The target was a DUF1499 domain-containing protein from Prochlorococcus.

Target sequence: MTDSKSGLSPCLNPLNCVFFQKEFEDVEKTFDQLVTIAQNIPRTNVLESNENYWKAVCRSLIFRFPDDLEILKIGKKIQIKSASRYGGGDLGVNGTRVGKLLTALEKLNS

Starting design, a 68-residue minibinder: HKITKKKIKKAKKAIKDFIEYYLKEAKKFKKNFGGPDNEDDDYFYAYLFIGIQDIYELIIYVYLILFN

Folding the sequences together gives this model.
């Protein structure tokens, strides 16, 4: 039997989409910590949440431009994808979001 | 299309309100998660919550205040 389940879909446009993955020793704890951080970022509205997957829309302060943020637990890995819904480029927004999430995760475990 | 003292004052207020907004949000986050109550953590979480897009939007908004 081959499990056809795959992770988050790849970024189609790397100019407005960032994908990150890493193995973690305690993937259950890491997922819960990342979700806790992410759902408390201002202007983040949760679209879907279960024990393995979390998705939200993040909107900018003034013009309300939407980005989708996804966190998936799969095996020993956590995958994070941040992608803009509009535009041809994101001026570093999605990569910065993912980097700041990982920095906050490190602070919680320090 | 002239930059007046009144427009400059409005632009400065917009920047101040932006900073105060994120400091307030950082304090709310810390209150919910029980981190140490110190100013360094307030700035850390304010930095974390400021989206780079929000900065671009503030710059555009300030430009519109000054030049419209």
């Amino acid at each position: 039997m081959t499990d056809s389940k795959s992770g988050l879909s790849p970024c189609l446009n790397p100019l407005n989409c960032v994908f990150f993955q890493k193995e973690f020793e305690d993937v259950e704890k890491t997922f819960d910590q990342l979700v806790t951080i992410a759902q408390n970022i201002p202007r983040t509205n949760v679209l879907e949440s279960n024990e393995n997957y979390w998705k939200a829309v993040c909107r900018s302060l003034i013009f309300r431009f939407p980005d989708d943020l996804e966190i998936l637990k799969i095996g020993k890995k956590i995958q994070i994808k941040s992608a803009s819904r509009y535009g041809g480029g994101d001026l570093g927004v999605n990569g910065t979001r993912v980097g700041k999430l990982l920095t906050a995760l490190e602070k919680l475990n320090s | 299309h002239k930059i007046t003292k009144k427009k400059i004052k409005k632009a400065k207020k917009a920047i101040k309100d932006f900073i105060e907004y994120y400091l307030k949000e950082a304090k709310k986050f810390k209150k919910n998660f029980g981190g140490p109550d110190n100013e360094d953590d307030d700035y850390f979480y304010a930095y974390l919550f400021i989206g780079i897009q929000d900065i671009y939007e503030l710059i555009i908004y300030v430009y519109l205040i000054l030049f419209n």

The site included the target helix carrying Thr36 and Asn40, the Ile41 to Arg43 loop, Ser60 and the hydrophobic Leu61 to Phe63 loop, and Leu91 with the helical stretch from Val93 to Leu108. All structures and outcomes here were computed predictions, and none was tested experimentally. Each variant was compared with the baseline, the best design up to that point.

## Variant 1: E57M

E57M, scored against the target, gave a loss in predicted affinity. Glu57, in the binder's third helix, had hydrogen-bonded to target Ser60 and the backbone of Ile62 and Phe63, while packing against the latter two. Methionine could not be placed with confidence, but it probably suffered from lacking a carboxylate to accept those bonds. Glu57 was kept.

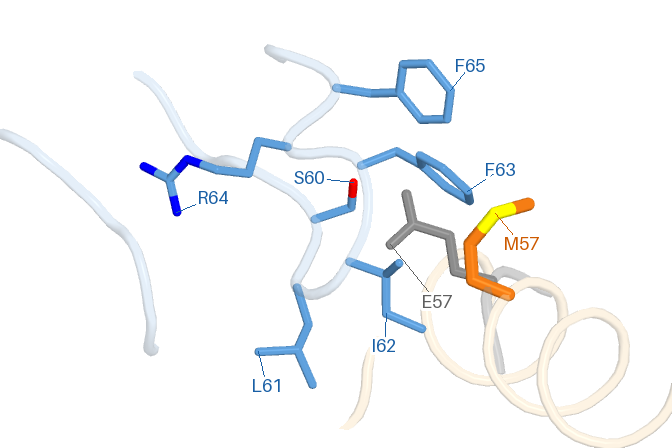
E57M is shown with the old side chain in gray, the new one in orange and target residues Ser60 to Phe65 in blue. Here and below, any dashes link polar atoms that lie close in one sampled model; the text goes by what most predictions agree on, which may be fewer bonds.

## Variant 2: Y47Q

With Y47Q, the binder was predicted to bind much as before. In its second helix, Tyr47 had rested against target Lys100 and formed a backbone hydrogen bond to it. Glutamine lost the packing but kept the bond, and binder Leu48 added another backbone bond to the same lysine. The ring seemed dispensable, but the baseline stayed.

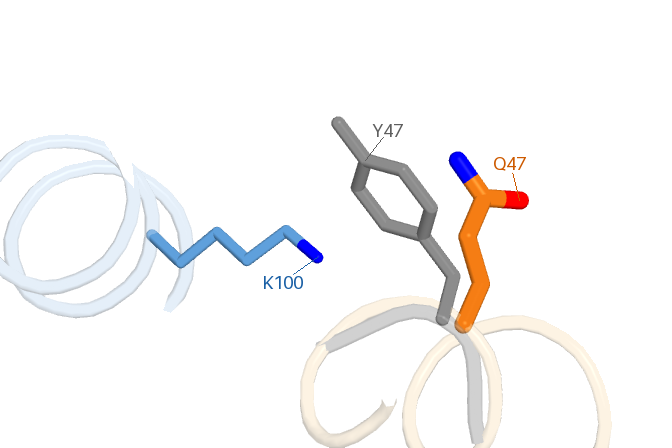
Y47Q is shown beside target Lys100.

## Variant 3: T4N

Were T4N adopted, the target was expected to be held about equally tightly. Neither side chain made a lasting target contact from this loop near the binder's N terminus. Binder Phe33 picked up a contact with target Ile37, to no evident benefit. Thr4 remained.

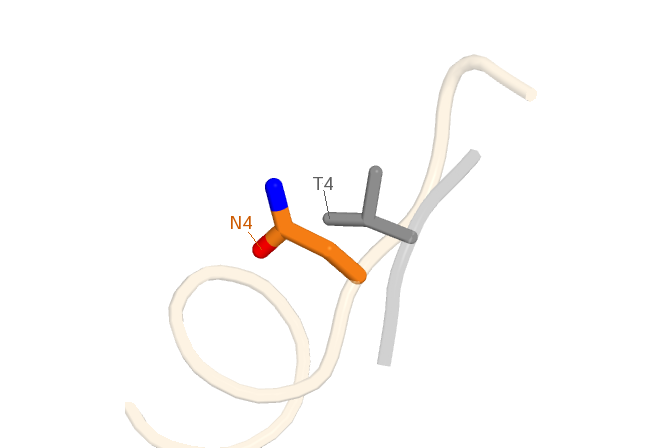
T4N is shown with no target residue near enough to draw.

## Variant 4: Y47F

Under Y47F, modelled binding was essentially unaffected. With the hydroxyl removed, binder position 47 no longer kept its packing or its backbone bond with target Lys100. The backbone of binder Leu48 bonded to that lysine instead, which may have compensated. The substitution was not carried forward.

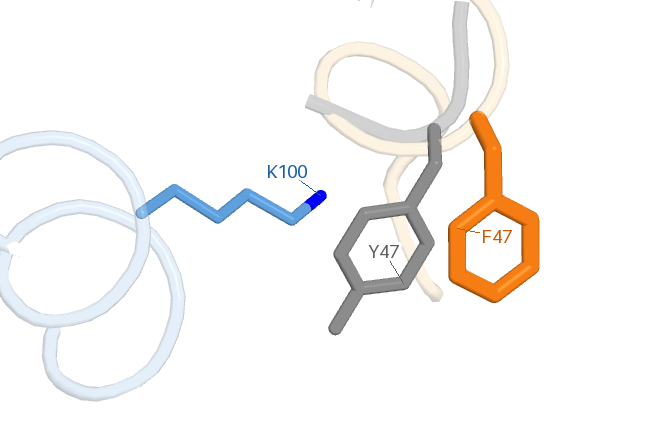
Y47F is shown with target Lys100.

## Variant 5: F29L

For F29L, predicted affinity was similar to the baseline's. Leucine, in the binder's first helix, lay against target Asn40 as phenylalanine had, suggesting that this contact needed no aromatic ring. Binder Phe33 also reached target Ile37, and the binder's Leu48 backbone bonded to target Lys100. Phe29 was retained.

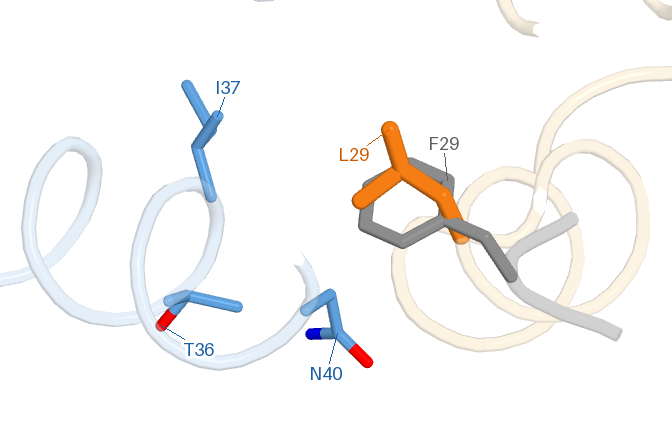
F29L is shown near target Thr36, Ile37 and Asn40.

## Variant 6: F33L

F33L left the binder's predicted hold on the target tighter. Phe33, late in the first helix, had packed against target Thr36 and Asn40, whereas leucine only grazed Thr36 and Leu108. Binder Phe44 gained contact with target Ala104, and binder Tyr21 lost contact with target Leu61. The smaller side chain may have let the helices settle better, though its own sparse contacts did not explain the gain. F33L entered the baseline.

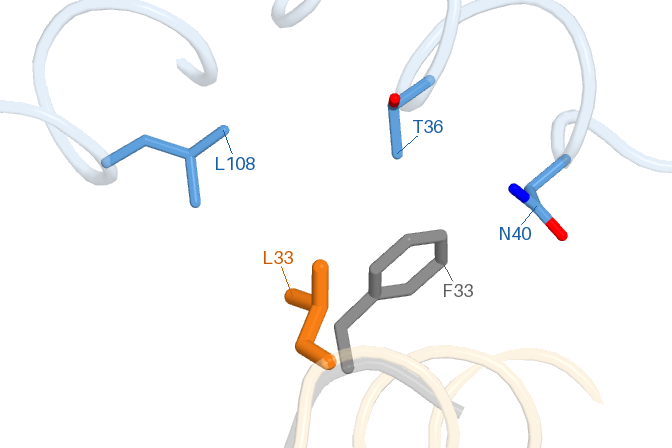
F33L is shown with target Thr36, Asn40 and Leu108.

## Variant 7: E57D

Scored against the target, E57D showed a large loss in computed affinity. In this baseline, binder Glu57 hydrogen-bonded to target Ser60 and the backbone of Leu61, Ile62 and Phe63. Aspartate, with the same charge and one methylene fewer, had no reliable placement. Its reach may have been inadequate in this particular design, and it was rejected.

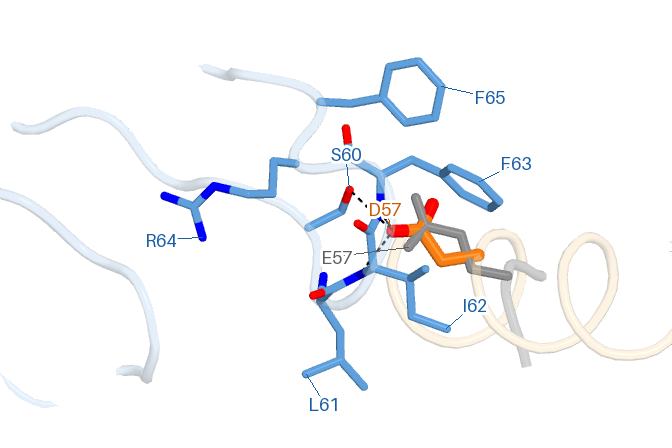
E57D is shown against target Ser60 to Phe65.

## Variant 8: I52Q

With I52Q, the binder was predicted to bind more avidly. Ile52, early in the third helix, had touched target Val93 alone, while glutamine lay against both Val93 and Thr96. A longer side chain with a polar tip plausibly suited this partly hydrophobic, partly polar patch. The baseline became F33L/I52Q.

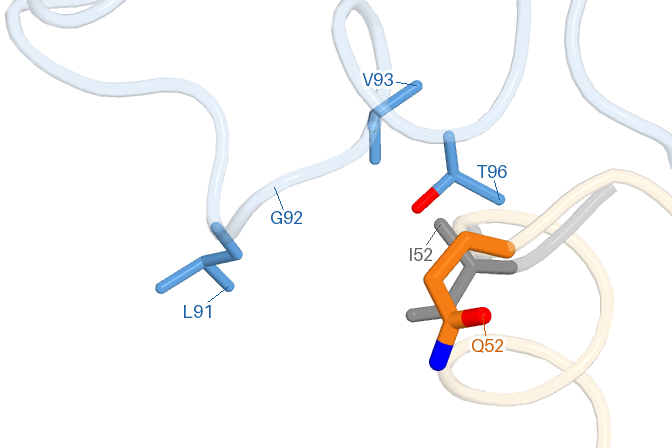
I52Q is shown with target Leu91, Gly92, Val93 and Thr96.

## Variant 9: E57D

Were E57D adopted on this new baseline, the target was expected to be held far more weakly. Yet binder Asp57 reproduced glutamate's hydrogen bonds to target Ser60 and the Leu61 to Phe63 backbone, along with its packing, and binder Tyr56 gained contact with target Val93. The contacts did not account for the loss. Glu57 stayed.

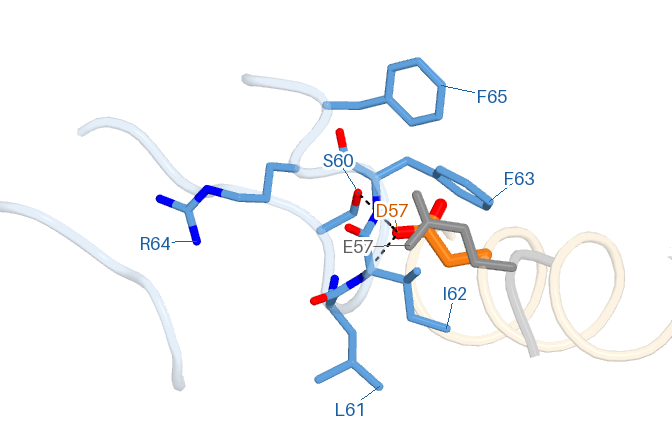
E57D is shown beside the target segment from Ser60 to Phe65.

## Variant 10: Y22Q

Under Y22Q, predicted binding was far worse. Tyr22, in the binder's first helix, had packed against target Pro42 and hydrogen-bonded to Arg43, but glutamine merely brushed Leu61. Binder Tyr21 and Glu25 also lost target Pro42, and binder Phe49 lost target Asn40. New contacts from binder Tyr21 to target Leu61 and from binder Asn32 to target Asn40 apparently could not offset the loosening around Pro42. Tyr22 was kept.

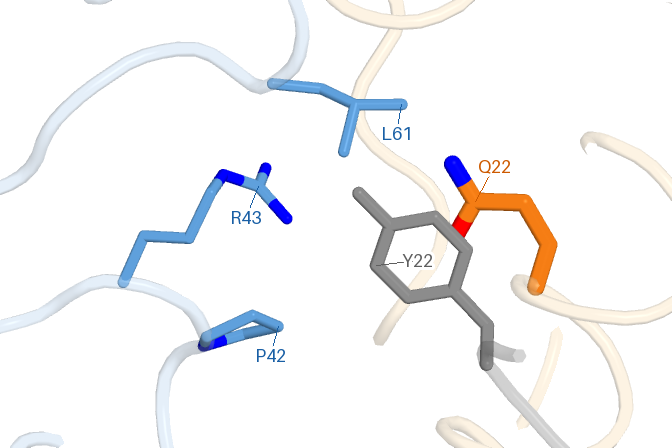
Y22Q is shown with target Pro42, Arg43 and Leu61.

## Variant 11: Y56W

For Y56W, computed affinity was much lower than the baseline's. Tyr56, in the binder's third helix, had both packed against target Leu91 and hydrogen-bonded to its backbone. Tryptophan preserved only the packing, which suggested that a larger ring could not stand in for a well-placed hydroxyl. The variant was dropped.

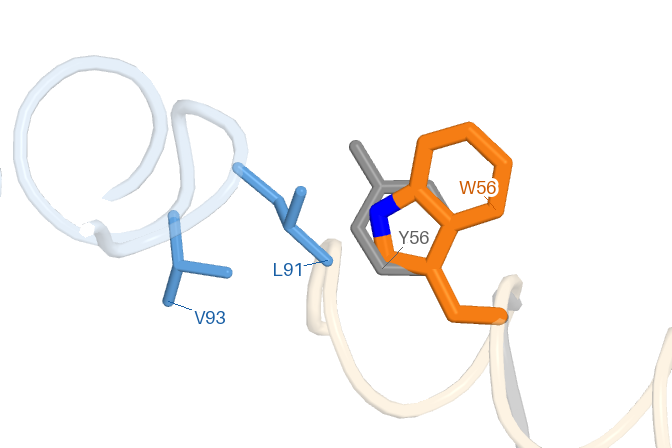
Y56W is shown next to target Leu91 and Val93.

## Variant 12: Q52N

Q52N left the modelled hold on the target far looser. Binder Gln52 had spanned target Val93 and Thr96. The shorter asparagine stayed on Thr96 and hydrogen-bonded to it but lost Val93, while binder Asn32 gained a bond to target Asn40. Since isoleucine and glutamine had both reached Val93, that nonpolar contact probably mattered more than the added bonds. Gln52 remained.

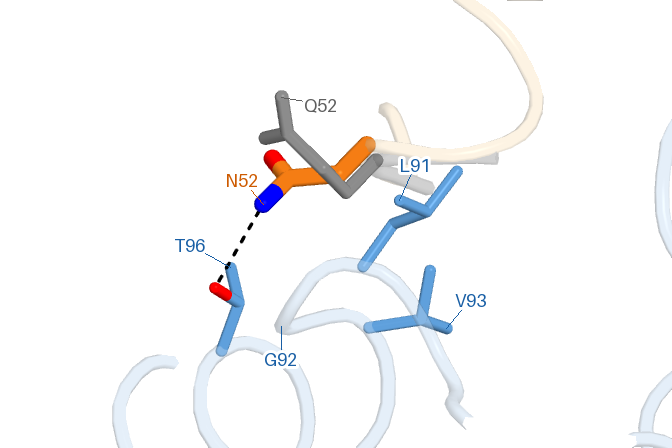
Q52N is shown near target Leu91, Gly92, Val93 and Thr96.

## Variant 13: G35L

G35L, scored against the target, brought a gain in predicted affinity. Gly35, in the loop after the binder's first helix, had made no consistent contact, and leucine only lightly touched target Leu108. However, binder Leu33 now packed against target Thr36 and Leu108, and binder Asn32 hydrogen-bonded to target Asn40. The benefit may therefore have come from better seating of the whole segment. The baseline became F33L/G35L/I52Q.

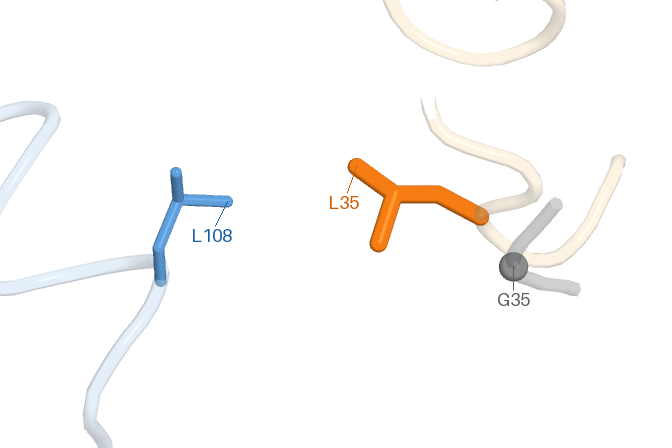
G35L is shown beside target Leu108.

## Variant 14: F49L

With F49L, the binder was expected to bind more avidly. Phe49, in the second helix, had covered target Asn40, Ile41 and Pro42, and leucine kept the last two. Binder Asn32 and Leu33 now packed against Asn40, and binder Leu35 settled onto target Leu108. Binder Tyr21 and Tyr22 lost target Pro42, and binder Tyr61 lost target Ile62. Trimming the ring perhaps made room for the end of the first helix. F49L was carried forward.

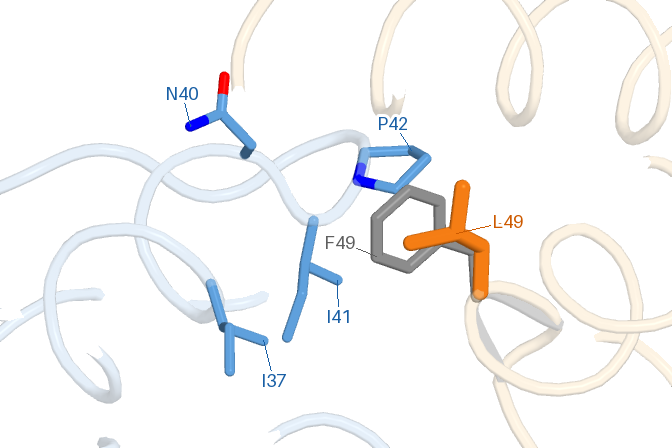
F49L is shown with target Ile37, Asn40, Ile41 and Pro42.

## Variant 15: D54L

Were D54L adopted, the target was predicted to be held much more weakly. Asp54, in the binder's third helix, had formed a salt bridge with target Arg43, bonded to the backbone of target Leu61 and packed against that residue. Leucine's placement was uncertain, but a hydrocarbon side chain could supply neither polar interaction, the likely cause of the loss. Asp54 was retained.

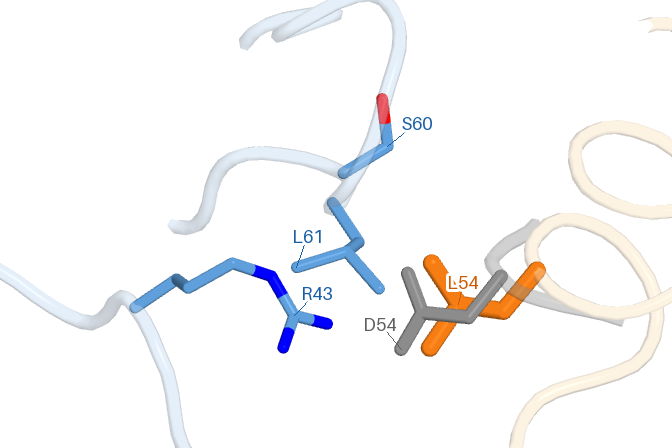
D54L is shown with target Arg43, Ser60 and Leu61.

## Variant 16: Y22E

Under Y22E, computed binding was worse. Binder Tyr22 had hydrogen-bonded to target Arg43, whereas glutamate found no stable partner despite its complementary charge. Together with Y22Q, this suggested that tyrosine's long, rigid side chain was what delivered a polar group to the arginine. The baseline was unchanged.

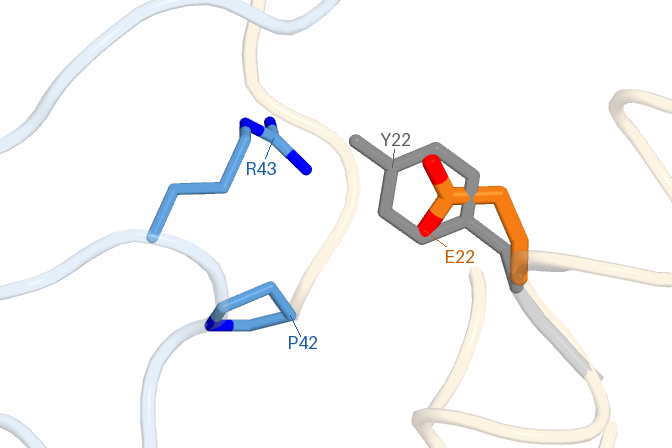
Y22E is shown near target Pro42 and Arg43.

## Variant 17: Y47W

For Y47W, predicted affinity was close to the baseline's. Binder Trp47 kept tyrosine's backbone bond and packing with target Lys100 and extended to Thr103. The extra surface brought no clear benefit, consistent with the tolerance of glutamine and phenylalanine here. Tyr47 stayed.

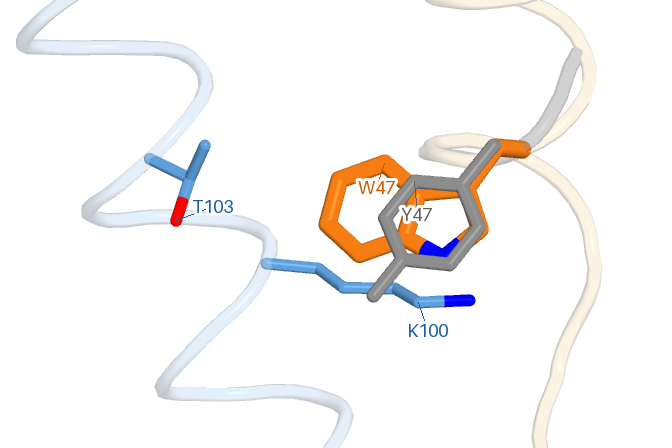
Y47W is shown with target Lys100 and Thr103.

## Variant 18: E57D

E57D, now on the baseline containing G35L and F49L, left the predicted hold about as it was. Binder Asp57 matched glutamate's bonds and packing along target Ser60 to Phe63, and binder Tyr61 regained target Ile62. Aspartate had made the same bonds in variant 9 and fared far worse, so its effect seemed to depend on the surrounding design in a way its own contacts did not reveal. It was not adopted.

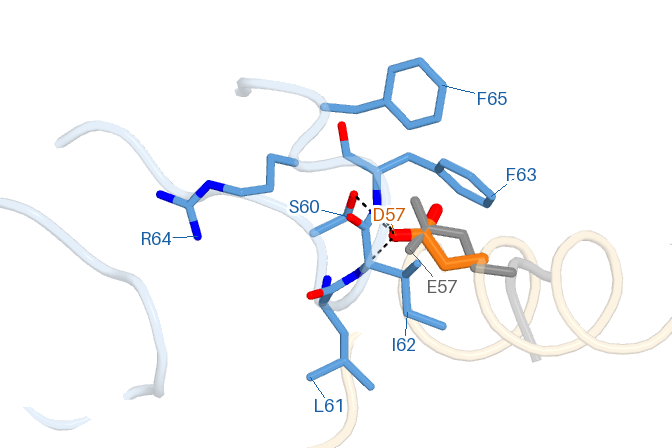
E57D is shown alongside target Ser60 to Phe65.

## The final design and the target's preferences

The best design was F33L/G35L/F49L/I52Q, which ranked far above the start in predicted binding and had a confidently modelled interface.

Final sequence: HKITKKKIKKAKKAIKDFIEYYLKEAKKFKKNLGLPDNEDDDYFYAYLLIGQQDIYELIIYVYLILFN

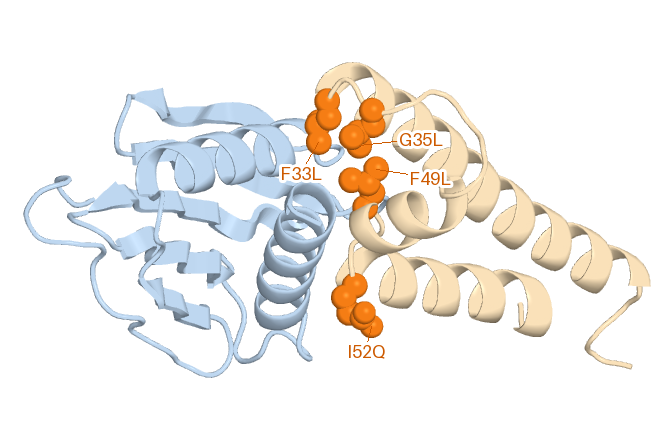
The whole final complex is shown with the target in pale blue, the binder in pale orange and the F33L/G35L/F49L/I52Q side chains as orange spheres.

The predictions favored a set of precisely placed polar groups on the binder: Asp54 and Tyr22 for target Arg43, Tyr56 for the backbone of target Leu91, and a carboxylate at position 57 for target Ser60 and the following loop backbone. Glutamate was the dependable choice there, since aspartate was tolerated in only one of three backgrounds.

Around these, they favored leucine over phenylalanine at binder positions 33 and 49, near target Thr36 to Pro42, and leucine over glycine at 35, facing target Leu108. Binder position 52 did best with glutamine, long enough to span target Val93 and Thr96. Binder positions 4, 29 and 47 were indifferent to the substitutions tried. The changes to avoid, by these predictions, were hydrophobic replacements for the acids at 54 and 57, glutamine or glutamate at 22, tryptophan at 56 and a shorter amide at 52.